Biochemist: The target is a DUF2258 domain-containing protein from Thermogladius, possibly just one domain of it, and the binder is a 68-residue minibinder.

Target sequence: MSVVKTGPVRLSGYAIKLRKVVNASVSTALKNRPEVSKKDVQKKVNEVLTNLNRVIYQVLVEKYMAPKDAIVNIELEYELVDTEFKIKNLKVDLYELNTSISEEATAELKKILEIGA

Starting design: MSELDRALAPLPAEVQARLRAYAATFTPAQRRAFVRAIEEYIASMEEVDPAVLMHDFGIFVLIERRDQ

Backbone model:
Amino acid sequence: MSVVKTGPVRLSGYAIKLRKVVNASVSTALKNRPEVSKKDVQKKVNEVLTNLNRVIYQVLVEKYMAPKDAIVNIELEYELVDTEFKIKNLKVDLYELNTSISEEATAELKKILEIGA
Amino acid sequence: MSELDRALAPLPAEVQARLRAYAATFTPAQRRAFVRAIEEYIASMEEVDPAVLMHDFGIFVLIERRDQ
Repeated sequence: MSVVKTGPVRLSGYAIKLRKVVNASVSTALKNRPEVSKKDVQKKVNEVLTNLNRVIYQVLVEKYMAPKDAIVNIELEYELVDTEFKIKNLKVDLYELNTSISEEATAELKKILEIGA
Repeated sequence: MSELDRALAPLPAEVQARLRAYAATFTPAQRRAFVRAIEEYIASMEEVDPAVLMHDFGIFVLIERRDQ
């Protein structure tokens, strides 16, 4: 049972980053298991992640309309048994700019600091 | 020569052409993010699978091209 995290990334890069961190985690897990075919595992991982990345897009972008300047963090729990790669849990955190508060705070701070006079 | 050309160099020619076409309409900021993503992909993969690459980069392009 392994857990990987993309960390905060721009929404557009989630798929690339998720694949990177999963590949690194799987590569590490296989270093101590020379009897397991790395090519067979990688093929399975590629298939599962391609489907996962498509579904994440459908939910975050198409259904929930996440803005392109959003930041996302994805956590994935997976199990690797022989050459089988199975997703066990997923958590997605989405972070958006609060434009209203940001603009109001910026204007107030500039006034206090006498910027823009 | 360009930063994009250097990032694309390790990839198969047909993949380079498709990614270069995607980048044609990017702003400078989008292009820099795209180059970083290409570099990150290449660094993380032992072997390039064109279908896998184009799937993930298709997602990148679809999101960046949205009017938001």

How does the binder sit?

Structural biologist: Mainly through its fourth helix. There, binder Asp56 forms a salt bridge with target Arg19, Ile59 and Ile63 lie against a patch around target Tyr14 and Tyr57, and Glu64 pairs with target Arg10. Its third helix meets target Lys20, and its tail reaches target Lys68. All structures and binding effects here are computed, and none has been tested experimentally.

Biochemist: What does the first step, Q30D/D56R/F60Y/Q68V, do to the binder?

Structural biologist: It brings a large predicted loss, with no reliable binding pose. Binder Asp56 had paired with target Arg19, so arginine there may be repelled, but the four replacements cannot be judged separately.

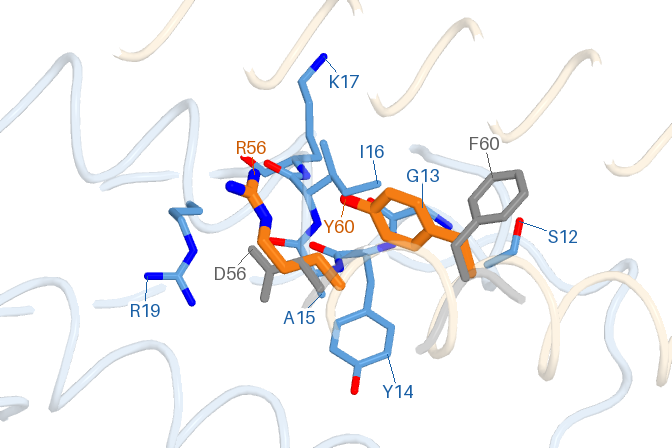
D56R and F60Y overlaid on the earlier pose near target Ser12, Ile16 and Arg19, with old side chains gray, new ones orange and target residues blue. Throughout, dashed lines are the polar contacts of just the one model drawn; the text counts only contacts that most of the models share.

Biochemist: And S44R/M45A/F57Y/R66E?

Structural biologist: Computed binding goes down sharply. Binder Ala45 loses methionine's contacts with target Arg19 and Asn23, and Tyr57 only grazes target Ile16. Binder Glu66 gives up arginine's contact with target Val61 and its hydrogen bonds to the Ala66 and Lys68 backbone. Any of these could contribute.

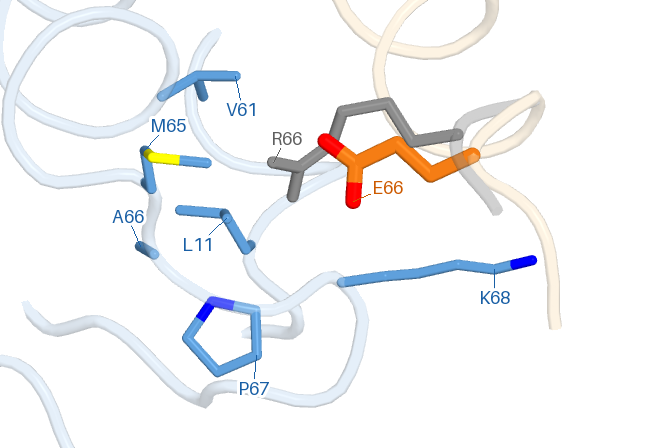
R66E beside target Val61, Ala66 and Lys68.

Biochemist: What about F60H alone, in the fourth helix?

Structural biologist: It ranks worse. Binder Phe60 rested against target Ser12 and Ile16. Histidine adds a hydrogen bond to the Ser12 backbone but leaves Ile16, and the new bond apparently does not compensate.

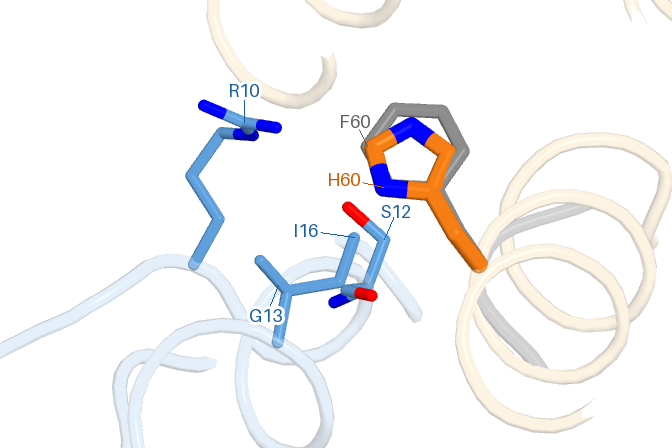
F60H near target Ser12 and Ile16.

Biochemist: How does Y41R/D56A/F60W/L62M fare?

Structural biologist: It ranks far worse and has no dependable pose. Alanine cannot reproduce binder Asp56's bonds to target Arg19 and Asn53, and tryptophan adds bulk near target Ser12, though neither is isolated as the cause.

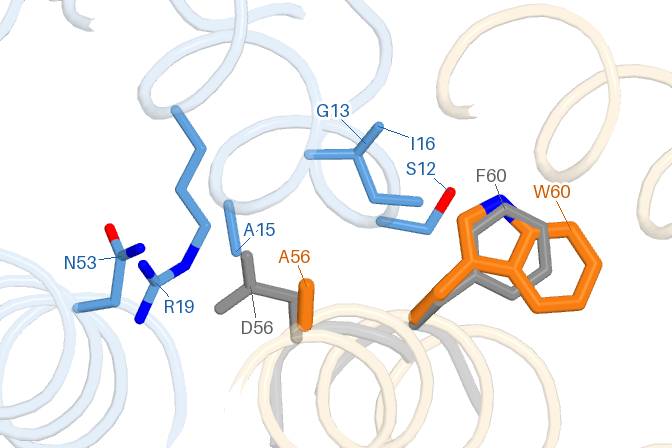
F60W and D56A with target Ser12, Ile16, Arg19 and Asn53.

Biochemist: And F60T?

Structural biologist: Predicted binding is essentially unchanged, so the starting sequence remains the working design. Like histidine, threonine bonds to the target Ser12 backbone and leaves Ile16, so those contacts don't explain their different outcomes. Here binder Tyr41 also engages target Ile16 and Arg19, perhaps offsetting contacts lost along the fourth helix.

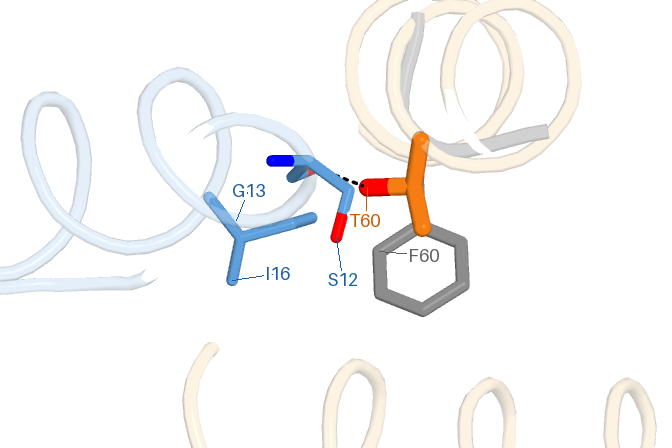
F60T beside target Ser12, Gly13 and Ile16.

Biochemist: What happens with A37Q/E40K/S44D/D56V?

Structural biologist: That set is expected to hurt badly. Binder Lys40 loses glutamate's salt bridges to target Lys17 and Lys20, while Val56 offers only nonpolar contact where aspartate bonded to target Arg19 and Asn53. Binder Asp44 gains a bridge to Lys20 and Gln37 reaches target Ile16, but the charge match to this basic surface looks poorer overall.

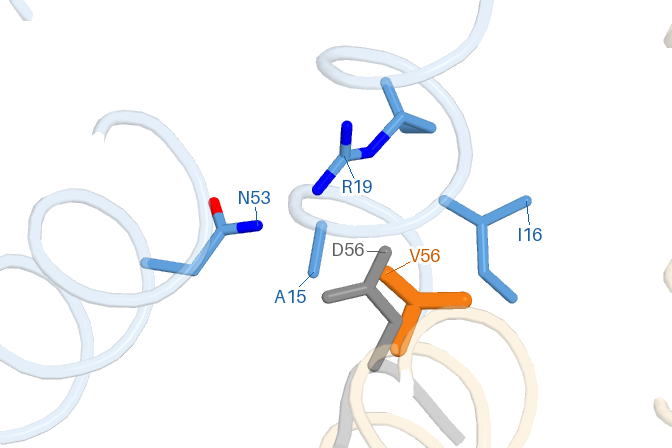
D56V among target Ala15, Ile16, Arg19 and Asn53.

Biochemist: And E40D/M45F/F57Y/F60L?

Structural biologist: Predicted binding is reduced. Binder Asp40 still pairs with target Lys20 but not Lys17, Phe45 trades target Arg19 for Gln42, and Tyr57 loosens from target Ile16. Binder Leu60 keeps phenylalanine's partners. The cost may be spread over several positions.

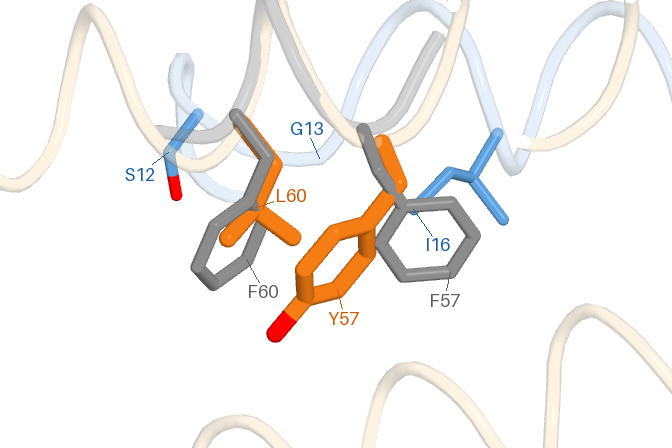
F60L and F57Y near target Ser12 and Ile16.

Biochemist: What does L62A do in the fourth helix?

Structural biologist: It gives a predicted gain and becomes the working design. Leucine and alanine both touch target Tyr57, so the contacts offer no clear explanation. The smaller side chain may let the helix settle more comfortably, and alanine suits helices well.

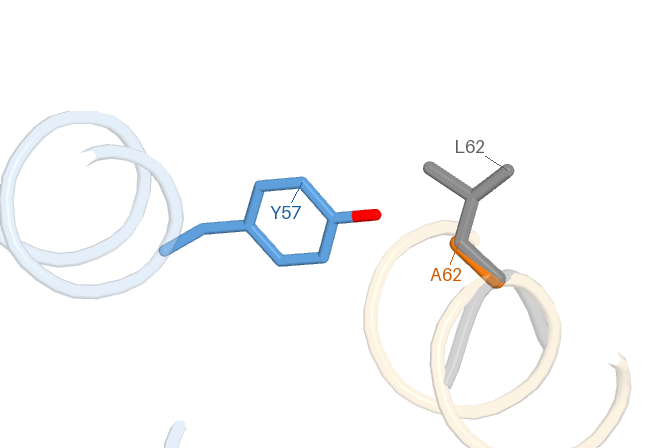
L62A beside target Tyr57.

Biochemist: On that background, what about A33G/S44A/V52E/H55N?

Structural biologist: Predicted binding is improved, and all four carry forward into the working design. Binder Glu52 keeps valine's contacts with target Arg19 and Asn46 and adds a salt bridge to Arg19. Binder Asn55 stays against target Thr50 and Arg54, adding a hydrogen bond to the latter, and Tyr41 now meets Arg19 too. Binder Ala44 touches target Lys20 as serine did, and position 33 stays off the interface. The polar bonds are plausible contributors, though this step cannot divide the credit.

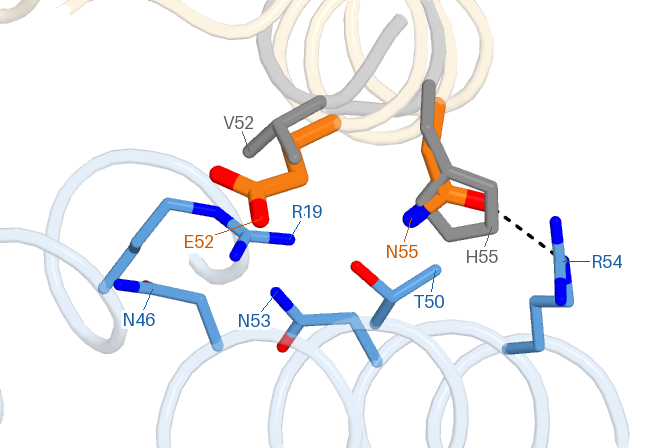
H55N and V52E with target Arg19, Asn46, Thr50 and Arg54.

Biochemist: How about M45F/I59E/A62K/I63V?

Structural biologist: A large predicted loss. Binder Glu59 hydrogen-bonds to target Tyr14 but loses isoleucine's snug contact with Tyr14 and Ala15, and the shorter Val63 no longer reaches target Tyr14 or Tyr57. Binder Phe45 and Lys62 keep their predecessors' partners. Putting a charge into a largely nonpolar patch while thinning its packing is probably costly.

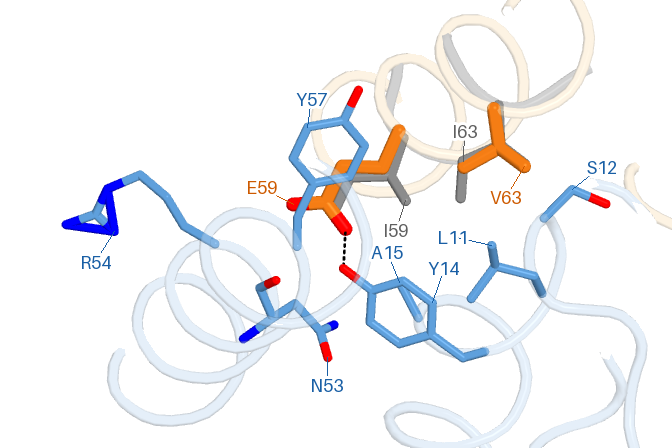
I63V and I59E near target Leu11, Tyr14, Ala15 and Tyr57.

Biochemist: And E52D/F60Q/I63F/Q68E?

Structural biologist: It ranks far below the working design. Binder Asp52 keeps the bridge to target Arg19 but swaps Asn46 for Thr50, Gln60 leaves target Ile16, and Glu68 has no steady partner. Binder Phe63 retains isoleucine's neighbors, yet Glu64 next door loses its bonds to target Arg10 and Ser12. The larger ring might displace that end of the helix.

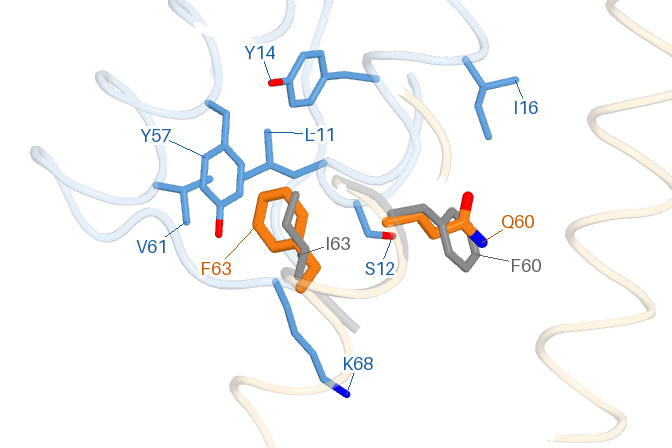
I63F and F60Q with target Leu11, Ser12, Ile16 and Tyr57.

Biochemist: What comes of E40Y/Y41E/N55A/F57Y?

Structural biologist: Computed binding falls steeply, and no pose can be trusted. Binder Tyr41 and Phe57 had both leaned on target Ile16, and Asn55 had bonded to target Arg54. Disturbing these together may be too much.

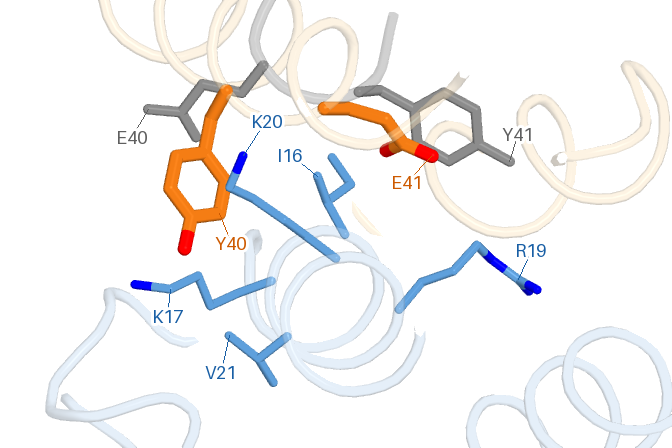
E40Y and Y41E near target Ile16, Arg19 and Lys20.

Biochemist: And D56W by itself?

Structural biologist: It is expected to hurt greatly. Tryptophan still touches target Arg19 but loses aspartate's salt bridge, its hydrogen bond to target Asn53 and its contact with Ala15. Binder Tyr41 and Glu52 also lose close packing against Arg19, suggesting that a bulky neutral ring fits this polar site poorly.

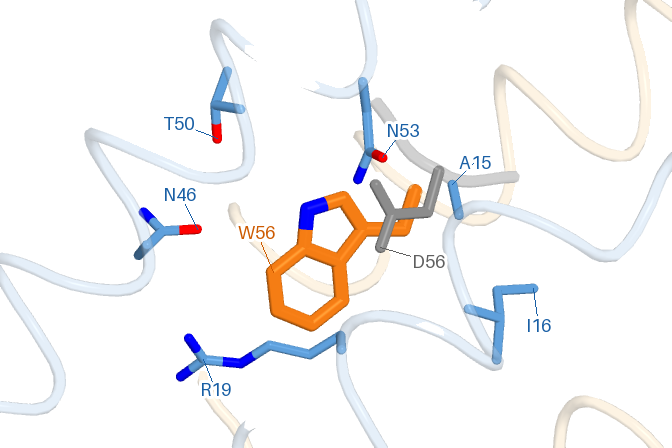
D56W among target Ala15, Arg19 and Asn53.

Biochemist: What about E52V, which restores the starting residue?

Structural biologist: Computed binding goes down. Valine still touches target Arg19 and Asn46, but the salt bridge disappears, as does binder Tyr41's contact with Arg19. This isolates glutamate as useful in the working design, probably through its charge.

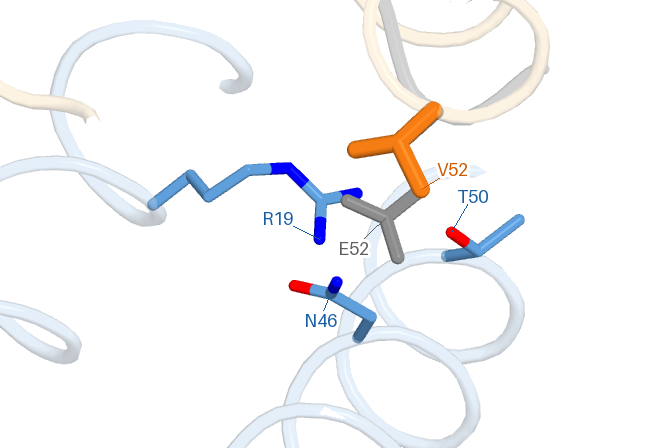
E52V beside target Arg19, Asn46 and Thr50.

Biochemist: And D56E?

Structural biologist: Predicted binding is greatly reduced, although glutamate keeps the bonds to target Arg19 and Asn53. Nearby, binder Tyr41 loses target Arg19, Glu52 loses target Asn46, and Asn55 loses target Thr50. The extra methylene may push the neighbors out of place, so length seems to matter here as well as charge.

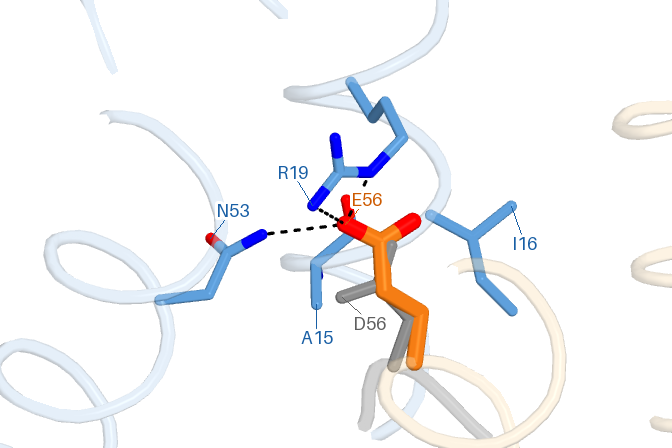
D56E with target Ala15, Ile16, Arg19 and Asn53.

Biochemist: How does E46P/E52V/N55F/A62R compare?

Structural biologist: It ranks far worse. The binder loses the salt bridges from Glu46 to target Lys38 and from Glu52 to target Arg19. Binder Phe55 adds contact with target Asn53 but cannot keep the hydrogen bond to Arg54, while Arg62 still touches target Tyr57. E52V alone carries a predicted cost, and the other replacements apparently deepen it.

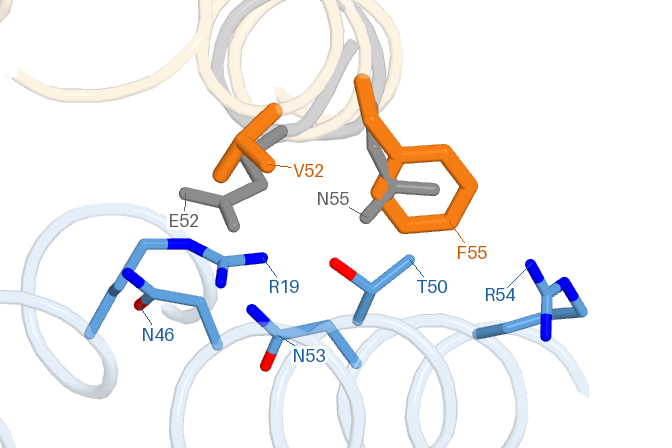
N55F and E52V near target Arg19, Thr50, Asn53 and Arg54.

Biochemist: What about Y41F/E46N/F57Y/R66H?

Structural biologist: The predicted loss is large, and the binder's placement becomes uncertain. Asparagine removes the charge that paired with target Lys38, and histidine may be too short for arginine's bond to the target Ala66 backbone. Without a reliable pose, these remain guesses.

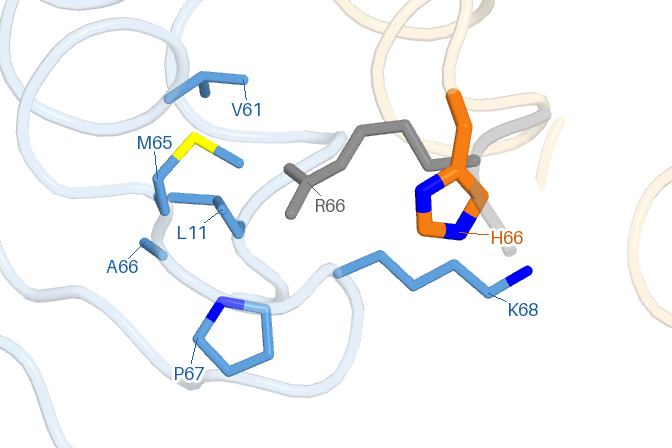
R66H near target Val61, Ala66 and Lys68.

Biochemist: And E46R/E52A/I59E/F60L?

Structural biologist: Computed binding drops a long way. Binder Arg46 and Ala52 forfeit the bridges to target Lys38 and Arg19, and Leu60 misses target Ile16. Binder Glu59 again trades nonpolar contact for a hydrogen bond to target Tyr14, and Ile63 slips off that ring. Both charge pairing and packing appear to suffer.

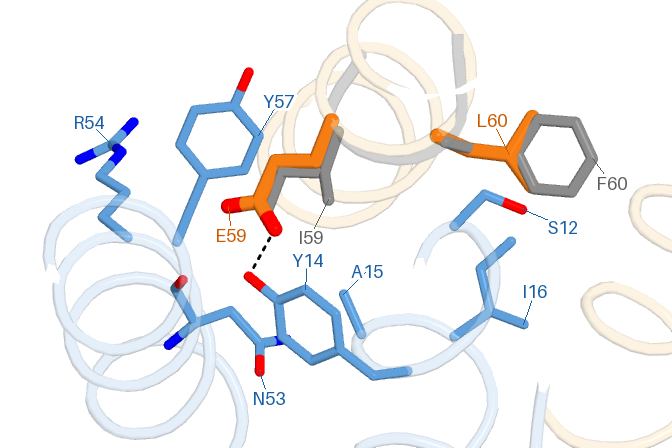
I59E and F60L with target Tyr14, Ala15, Ile16 and Tyr57.

Biochemist: Which design comes out best overall?

Structural biologist: The one carrying A33G/S44A/V52E/H55N/L62A. It ranks far better than the start, and its interface is confidently predicted.

Final design: MSELDRALAPLPAEVQARLRAYAATFTPAQRRGFVRAIEEYIAAMEEVDPAELMNDFGIFVAIERRDQ

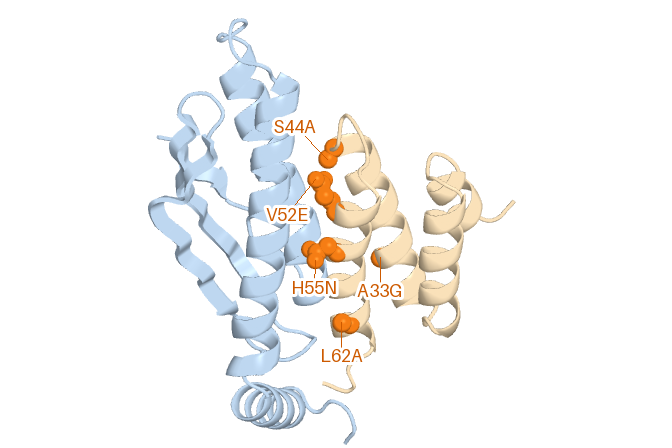
The final complex, with the target pale blue, the binder pale orange and side chains that differ from the start as orange spheres.

Biochemist: So what does this target want from a binder?

Structural biologist: The predictions favor acidic side chains around target Arg19: binder Asp56, short and also bonded to target Asn53, together with Glu52. They favor alanine over leucine at binder position 62, beside target Tyr57. Position 60 accepts phenylalanine or threonine but does less well with histidine.

Other preferences are less certain, since they rest on combined replacements or modeled contacts. Binder Ile59 and Ile63 supply branched nonpolar packing around target Tyr14 and Tyr57, while Tyr41 and Phe57 cover target Ile16 and Met45 lies along Arg19 and Asn23. Binder Asn55 bonds to target Arg54, Glu46 and Glu64 pair with target Lys38 and Arg10, and Arg66 holds the target backbone at Ala66 and Lys68.

The predictions argue against lengthening or enlarging Asp56 and against removing the charge at 52. More tentatively, avoid a charge at 59, a different size at 63, and tyrosine at 57, which appears only in designs that rank worse.